# Mutations in a nanobody directed at an Actinomadura pentapeptide repeat protein

The starting design was a 121-residue nanobody (VHH), modelled against a pentapeptide repeat-containing protein from Actinomadura. All structures and binding outcomes described here were computed, and none was measured.

Target sequence: MDRPEQAAAGSSGIRGRPWEPGAWPLDPEAVAALRGRTAVSTLYALDLDFRGADLTGADFIEAWLSGSDFSGCGLGRCVFWRAHCERANFRGADLARADFVKAFLSGADFAGARMHGVRLGRAECIRTSFAGADLRRADIGDATFIDCDMRNADLRESNVVLTGLGGTDFTNTLVRGMTGSVVGSIVLTDHGVADELEGIRLERWFRRNGADVSVLH

Starting nanobody: QVQLVESGGGLVQPGGSLRLSCAASGIIGTPLVAGWYRQAPGKQRELVARSVNDGSIYYADSVKGRFTISRDNDKSTVYLQMNSLKPEDTAVYYCNIIAPDESTGEPIKSWGQGTQVTVSS

Computed backbone of the complex, before any changes:
Amino acid sequence: MDRPEQAAAGSSGIRGRPWEPGAWPLDPEAVAALRGRTAVSTLYALDLDFRGADLTGADFIEAWLSGSDFSGCGLGRCVFWRAHCERANFRGADLARADFVKAFLSGADFAGARMHGVRLGRAECIRTSFAGADLRRADIGDATFIDCDMRNADLRESNVVLTGLGGTDFTNTLVRGMTGSVVGSIVLTDHGVADELEGIRLERWFRRNGADVSVLH
Amino acid sequence: QVQLVESGGGLVQPGGSLRLSCAASGIIGTPLVAGWYRQAPGKQRELVARSVNDGSIYYADSVKGRFTISRDNDKSTVYLQMNSLKPEDTAVYYCNIIAPDESTGEPIKSWGQGTQVTVSS
């Protein structure tokens, strides 16, 4: 069950209280999209430029944000539940405690993003980059990461219950204190040579690196 | 595949009017979002008007009161009525639509090829 204050449907919009940006996007079309939001309509903000914005606490539930540029934005505590963020750019964004439960993140770019305490439960990530991202204490239950880039990411103290890891690159990824269970494999690359770890080899790798993670089937 | 065909541009005198049309094909239903942009020589493309299917409408300050965006949902066509035209309205005008793609059902954003509007000085 998701967080209680985020689970309700049919409220008068953003939990019945007004929200406004801390700073508006520089691009007028992104401004227009945000001003056009209503409590009952789907936000359609495809391929828009949100740079310059502080959208902390915004409600993007079920929004269509595919291809949009949020690089460098303030997005702390935003709710992206079931949001479509395919190919969206979140490079260097502040996403502390943002909620991506059930979000569609394939092709999205979180390189260098600050994502500590983020929720990624049931998120779909195919070819998504988290290179260098701060994912400490992330809650990653039942998510899918296929062919993702986790190089130099910080996953310390995260939880990964029943998380799929198909071919995801964990080169230089910090995992100390990580707990939970995963299915599938990771890739470790050394001087251009990839080594795919699965099963008992992957479980040993987690243990050697200070993670308590079981590898299922 | 979504296709947008813009028409209605041309040469007009200051104070004149033009009506731009943007006919959409390859979409399911009607546009979810429709917009008009313009780009004058040497300038960046700017948003002129934006219409959301929930009734929300935005106009750039430079065109408020003179331009009206509207739709004919039966024809999947979006219009821009431009009144009281000024030389500074001279630009290529582009239609932009977000609509569900006919083959996949997913919302996609599409651009027209542009239509020239010239207001003589």
């Amino acid at each position: 069950m998701d967080r209680p204050e985020q689970a309700a449907a049919g409220s008068s919009g953003i939990r019945g209280r007004p929200w406004e940006p801390g700073a508006w996007p520089l691009d007028p079309e992104a401004v227009a999209a945000l001003r056009g939001r209503t409590a009952v309509s789907t936000l359609y903000a495809l391929d828009l430029d949100f740079r310059g914005a502080d959208l902390t606490g915004a409600d993007f539930i079920e929004a269509w944000l595919s291809g949009s540029d949020f690089s460098g934005c303030g997005l702390g505590r935003c709710v992206f539940w079931r949001a479509h963020c395919e190919r969206a750019n979140f490079r260097g964004a502040d996403l502390a405690r943002a909620d991506f439960v059930k979000a569609f993140l394939s092709g999205a770019d979180f390189a260098g993003a600050r994502m500590h305490g983020v929720r990624l439960g049931r998120a779909e990530c195919i070819r998504t980059s988290f290179a260098g991202a701060d994912l400490r204490r992330a809650d990653i239950g039942d998510a899918t990461f296929i062919d993702c880039d986790m190089r130099n990411a910080d996953l310390r103290e995260s939880n990964v219950v029943l998380t799929g890891l198909g071919g995801t690159d964990f080169t230089n990824t910090l995992v100390r204190g990580m707990t939970g269970s995963v299915v599938g494999s990771i890739v470790l690359t050394d001087h251009g040579v990839a080594d795919e770890l699965e099963g008992i080899r992957l479980e040993r790798w987690f243990r050697r690196n200070g993670a308590d993670v079981s590898v299922l089937h | 595949q979504v296709q947008l065909v813009e028409s209605g541009g041309g040469l007009v005198q200051p104070g004149g009017s033009l009506r731009l049309s943007c006919a959409a094909s390859g979409i399911i239903g009607t546009p979810l979002v429709a917009g008009w942009y313009r780009q004058a020589p040497g300038k960046q493309r700017e948003l002129v008007a934006r219409s959301v299917n929930d009734g929300s409408i935005y106009y750039a300050d430079s065109v408020k009161g003179r331009f009206t965006i509207s739709r004919d949902n039966d024809k999947s066509t979006v219009y821009l009525q431009m009144n009281s035209l000024k030389p500074e309205d001279t630009a290529v005008y582009y239609c932009n639509i977000i609509a569900p793609d006919e083959s996949t059902g997913e919302p996609i954003k599409s651009w027209g090829q542009g239509t020239q509007v010239t207001v003589s000085s």

Residues are numbered sequentially along each chain, not by an antibody scheme. On a helical stretch of the target, nanobody framework residues Y37 and L47 met E29, while CDR2 residues R50 and Y58 lay against A33 and A32. Also in CDR2, S56 and D54 reached target G36 and S41. The target's hydrophobic loop residues Y44, L46 and W64 were covered by L32 from CDR1 and by I98 and P107 from CDR3, and nanobody K109 paired with target E29.

## Step 1: L32V and R50W

Nanobody L32 rested on target Y44, while R50 lay against target A33 and hydrogen-bonded to the Y44 backbone. Replacing them with valine and tryptophan gave a large predicted loss, and the starting design remained the current lead. The variant had no reliable binding pose. Tryptophan may have been unable to replace arginine's hydrogen bond, although either mutation could have been responsible.

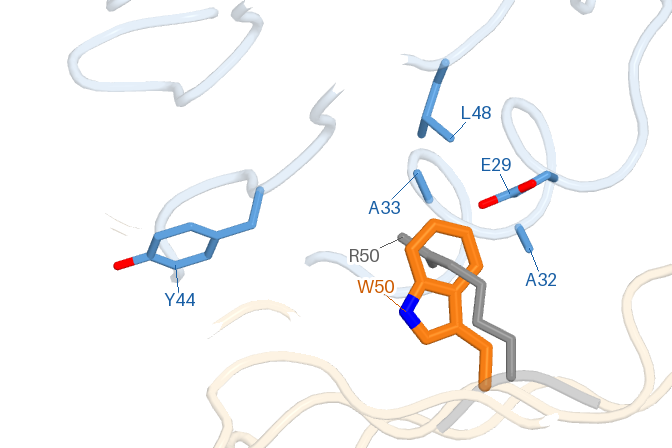
R50W is shown with target E29, A33 and Y44, with the old side chain in gray, the new one in orange and target residues in blue. Only one of the repeated predictions is pictured each time, with dashes for its possible hydrogen bonds; the text goes by what most predictions agree on, which may be fewer bonds.

## Step 2: D54W and S56L

Two small polar CDR2 residues became hydrophobic: D54, which hydrogen-bonded to target S41, and S56, which bonded to the backbone of target G36. Predicted affinity was far lower, and the pair was dropped. No convincing complex emerged, perhaps because bulky side chains suit this close, polar contact poorly.

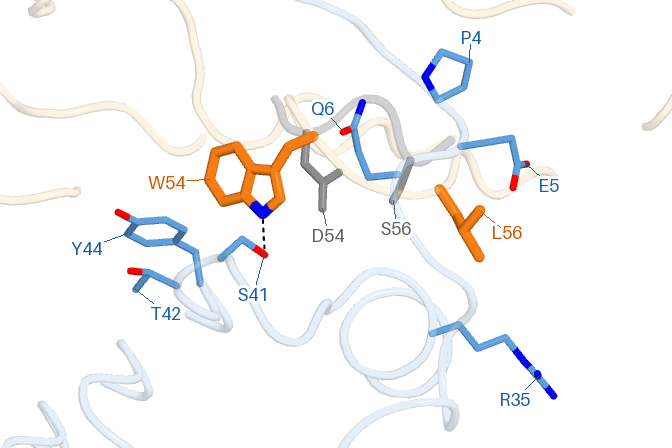
D54W and S56L are shown near target R35, S41, T42 and Y44.

## Step 3: I108V and K109Y

In CDR3, valine replaced I108, which only grazed target L46. Tyrosine replaced K109, which formed a salt bridge with target E29 and a hydrogen bond to the L46 backbone. The variant came out far behind in the prediction and was discarded. Its placement was uncertain. Losing the charge pair seems a likelier cause than trimming a marginal contact, but the two were not separated.

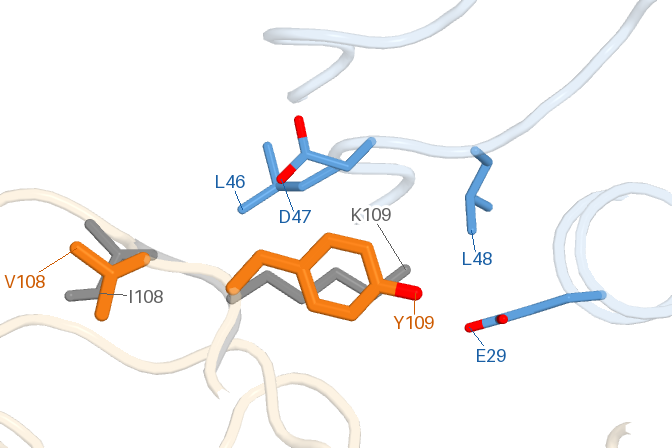
I108V and K109Y are laid onto the earlier design's pose beside target E29 and L46.

## Step 4: D54N

Nanobody D54, which touched and hydrogen-bonded to target S41, was changed to its neutral amide counterpart. Predicted affinity was higher, and this variant became the current lead. N54 kept both interactions with S41 and added a hydrogen bond to the backbone of target G36. Unlike aspartate, the similarly sized asparagine side chain can donate a hydrogen bond to a backbone carbonyl, which probably explains the gain.

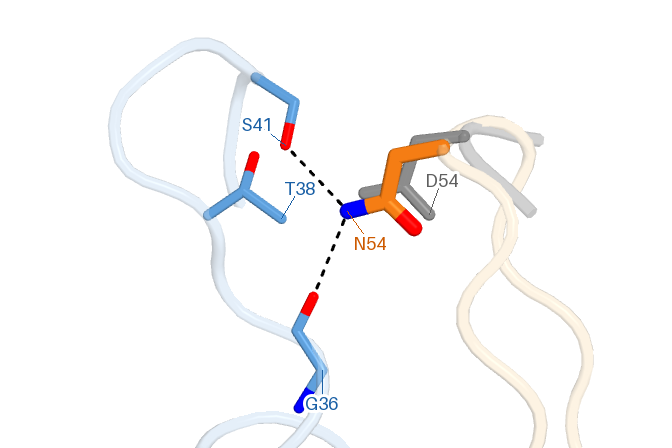
D54N is shown with target G36, T38 and S41.

## Step 5: L32K

Lysine replaced the CDR1 leucine that leaned on target Y44. The mutation was predicted to be harmless but no real help, so L32 stayed. K32 still lay against Y44, suggesting that the hydrocarbon part of lysine can stand in for leucine beside an aromatic ring.

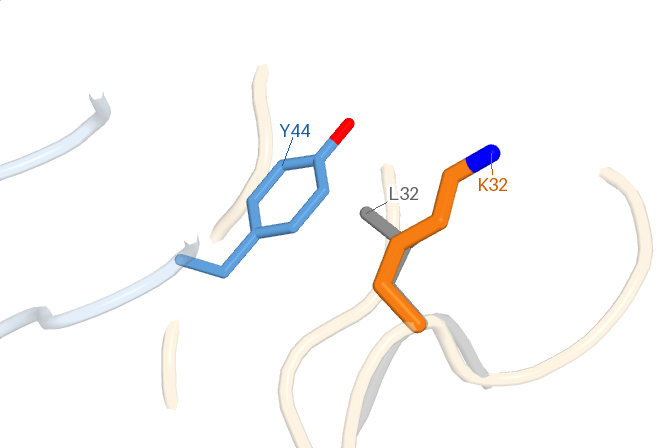
L32K is shown beside target Y44.

## Step 6: R50W and I108T

Tryptophan replaced nanobody R50, the partner of target A33 and the Y44 backbone, and threonine replaced I108 at the edge of target L46. The predicted effect was strongly negative, and neither mutation was kept. T108 still brushed L46. W50 spread across target E29, A32, A33 and L48, but the hydrogen bond to Y44 was gone. Broader contact apparently did not make up for arginine's bond or its positive charge near E29, though a cost from I108T cannot be excluded.

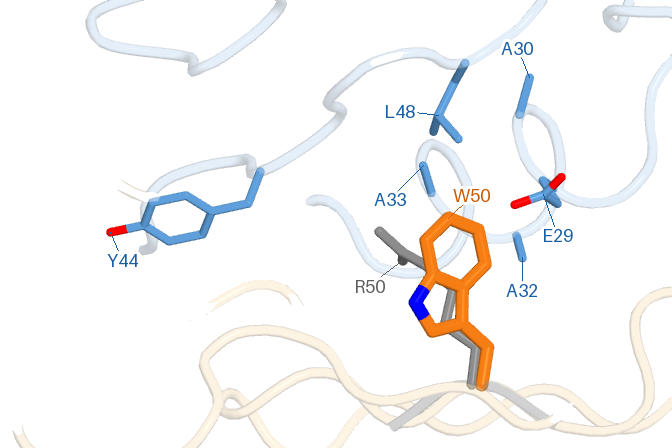
R50W is shown among target E29, A32, A33, Y44 and L48.

## Step 7: Y58R

Y58 in CDR2, which covered target A32, was mutated to arginine. A large predicted loss followed, so tyrosine was retained. The variant could not be placed with confidence. A flat aromatic ring probably covers this small nonpolar spot on the helix better than a flexible, charged side chain does.

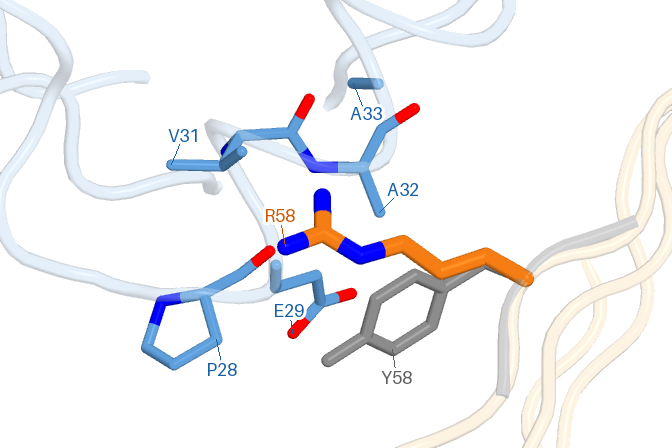
Y58R is overlaid on the earlier design's pose near target P28, E29 and A32.

## Step 8: V52P and N53H

Proline and histidine replaced V52 and N53, two CDR2 residues with no consistent target contact. The pair came out ahead in the prediction and joined D54N in the current lead. P52 settled against target G36, and H53 lightly touched target S41.

Other contacts shifted too. Nanobody N54 traded its hydrogen bonds to target G36 and S41 for a backbone hydrogen bond with T38 and contact with V40. Target Y44 gained nanobody V33 as a neighbor and lost I98. Proline restricts the backbone and may have reshaped CDR2 for a closer fit, but this step did not separate its effect from that of histidine.

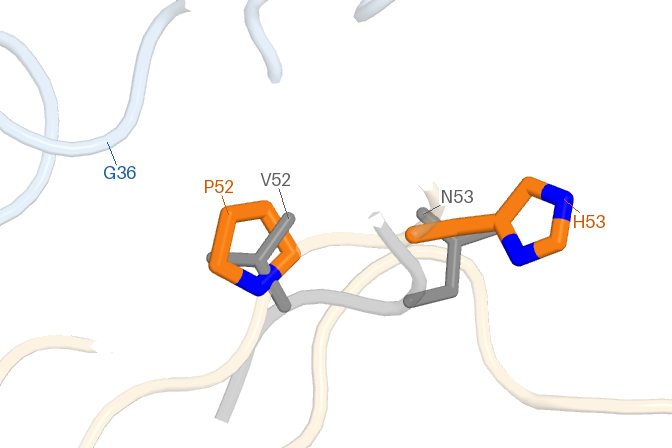
V52P and N53H are shown with target G36.

## Step 9: S56D and I98R

Nanobody S56, which sat against target G36 with a hydrogen bond between their backbones, became aspartate. I98, which contacted target L46, became arginine. Together the mutations were predicted to be very harmful and were set aside. No dependable pose was found. Either new charge may have been costly to bury, whether against the target backbone or against a leucine.

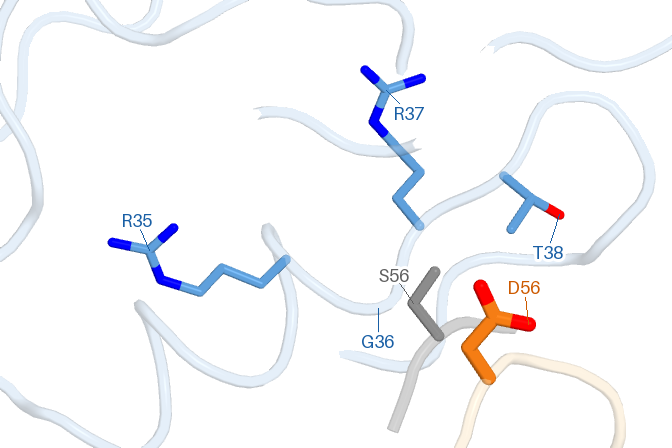
S56D is shown near target R35, G36, R37 and T38.

## Step 10: S56T

Threonine added a methyl group to nanobody S56, next to target G36. Predicted affinity was essentially unchanged, and the current lead kept serine. T56 preserved both the contact and the backbone hydrogen bond, so the site appears to accept a slightly larger neutral residue.

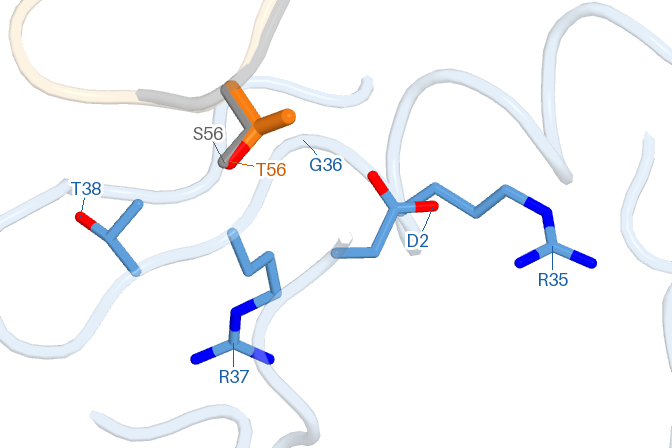
S56T is shown alongside target R35 through T38.

## Step 11: P31A and A99S

Neither P31 in CDR1 nor A99 in CDR3 had a lasting contact with the target. Changing them to alanine and serine produced a predicted gain, and both mutations entered the current lead. The new residues also stayed off the target. Elsewhere, nanobody P107 gained contact with target L46, and nanobody E106 came close to target E86, a normally unfavorable meeting of like charges. The loops may have adjusted, but the contacts do not clearly explain the gain or show which mutation mattered.

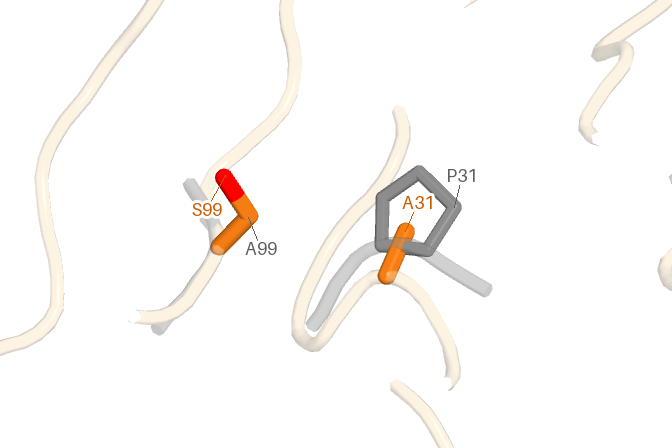
P31A and A99S are shown, with no target residue near enough to be drawn.

## Step 12: H53N and P107V

Nanobody H53, which skimmed target S41, reverted to asparagine, and valine replaced P107, which touched target Y44, L46 and W64. The variant fell far behind in the prediction and was not retained. N53 made no stable contact, and V107 kept Y44 and W64 but lost L46. Nanobody N54, S56 and E106 also lost their side-by-side contacts with target V40, G36 and W64, respectively, although I98 regained target Y44. Both CDR2 and CDR3 seem to have loosened, and either mutation could have contributed.

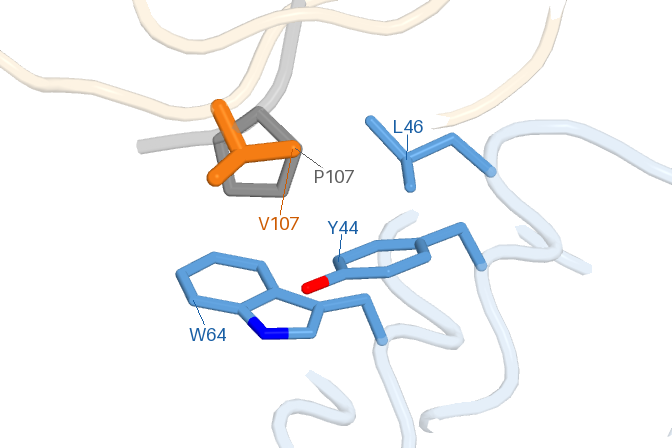
P107V is shown with target Y44, L46 and W64.

## Step 13: P52Y and P107I

Two nanobody prolines were replaced: P52, against target G36, by tyrosine, and P107, on target Y44, L46 and W64, by isoleucine. Predicted affinity was much lower, so both prolines stayed. The complex could not be modelled reliably. Tyrosine may have been too large beside G36, and hydrophobicity alone may not substitute for the shape of proline at 107.

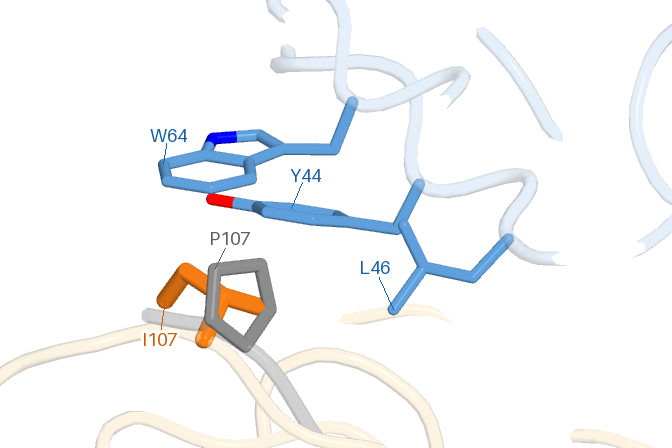
P107I is shown beside target Y44, L46 and W64.

## Step 14: S56D and K109E

Acidic residues replaced nanobody S56, the partner of target G36, and K109, which paired with target E29 and both touched and hydrogen-bonded to L46. The predicted loss was large, leaving the current lead unchanged. No trustworthy pose was obtained. E109 would be expected to repel E29, although S56D, also present in step 9, may have shared the blame.

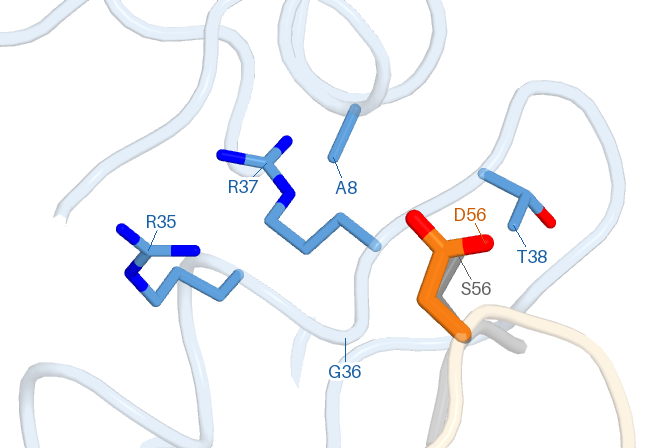
S56D is laid onto the earlier design's pose near target R35 through T38.

## Step 15: V33R and N54D

Arginine replaced nanobody V33, which adjoined target Y44. N54, which engaged target T38 and V40, returned to aspartate. This combination had a strongly negative predicted effect and was dropped. Its binding geometry was unresolved. The reversion undid the mutation favored in step 4, and arginine may also have crowded Y44.

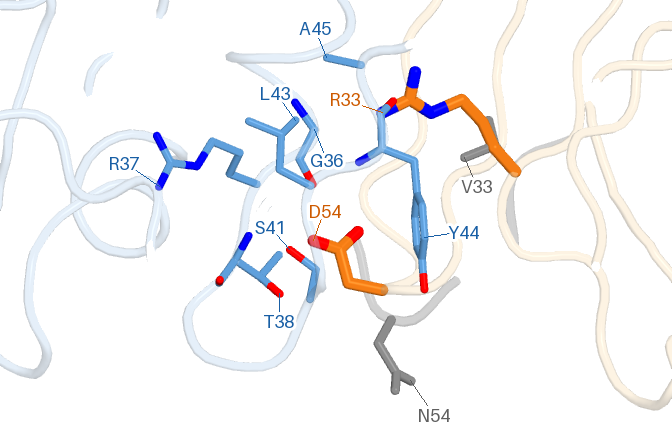
V33R and N54D are overlaid on the earlier design's pose with target G36, T38, S41 and Y44.

## Step 16: L32S and S56F

Nanobody L32, on target Y44, was shortened to serine, while S56, on target G36, was enlarged to phenylalanine. The pair was predicted to be very harmful and was not adopted. With no credible pose, the cause remains open: serine may have covered too little of Y44, or phenylalanine may have pushed the paired backbones apart.

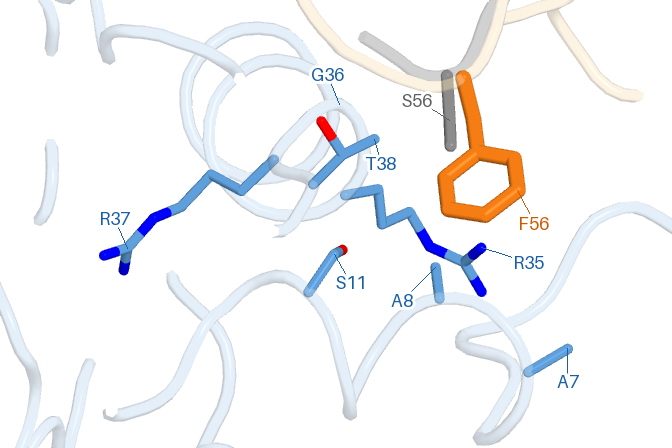
S56F is placed on the earlier design's pose near target R35, G36, R37 and T38.

## The final design: P31A, V52P, N53H, D54N and A99S

The best design was the one reached in step 11, and its predicted affinity was far higher than that of the starting nanobody. Its interface was modelled with confidence.

Final nanobody: QVQLVESGGGLVQPGGSLRLSCAASGIIGTALVAGWYRQAPGKQRELVARSPHNGSIYYADSVKGRFTISRDNDKSTVYLQMNSLKPEDTAVYYCNIISPDESTGEPIKSWGQGTQVTVSS

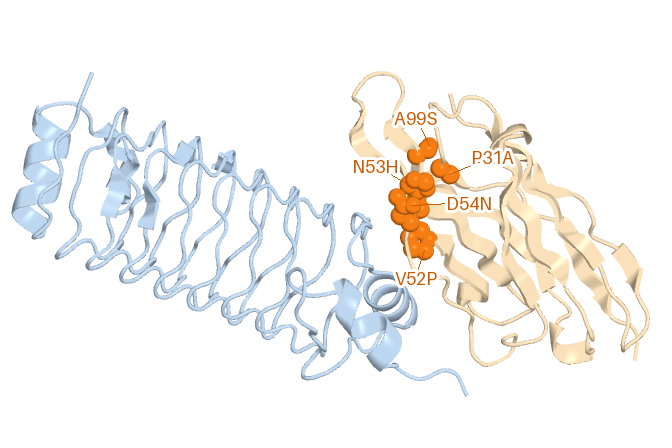
The final complex is shown with the target in pale blue, the nanobody in pale orange and the side chains that differ from the start as orange spheres.

## What the predictions favor against this target

At the target helix, the predictions favor surrounding E29 with nanobody Y37, L47 and a positive K109. Beside these, they favor an aromatic Y58 over target A32 and R35, and an R50 that can hydrogen-bond to the target Y44 backbone.

Along target G36 to S41, they favor a compact CDR2 with the P52 and H53 pair, a neutral amide at 54, and serine or threonine at 56. Over target Y44, L46 and W64, they favor nonpolar contact from nanobody L32, V33, I98 and P107, with lysine tolerated at 32. Nanobody A31 and S99 were favored together despite making no steady contact.

The clearest things to avoid in the nanobody are arginine at 58 and aspartate at 54. Paired mutations, whose individual effects are less certain, also argue against losing the positive charge at 109, tryptophan at 50, bulk at 52, 54 or 56, aspartate at 56, serine at 32, arginine at 33 or 98, and replacing P107. Overall, the predictions favor preserving the charge pair and the hydrophobic contacts while making modest changes in the loops around them.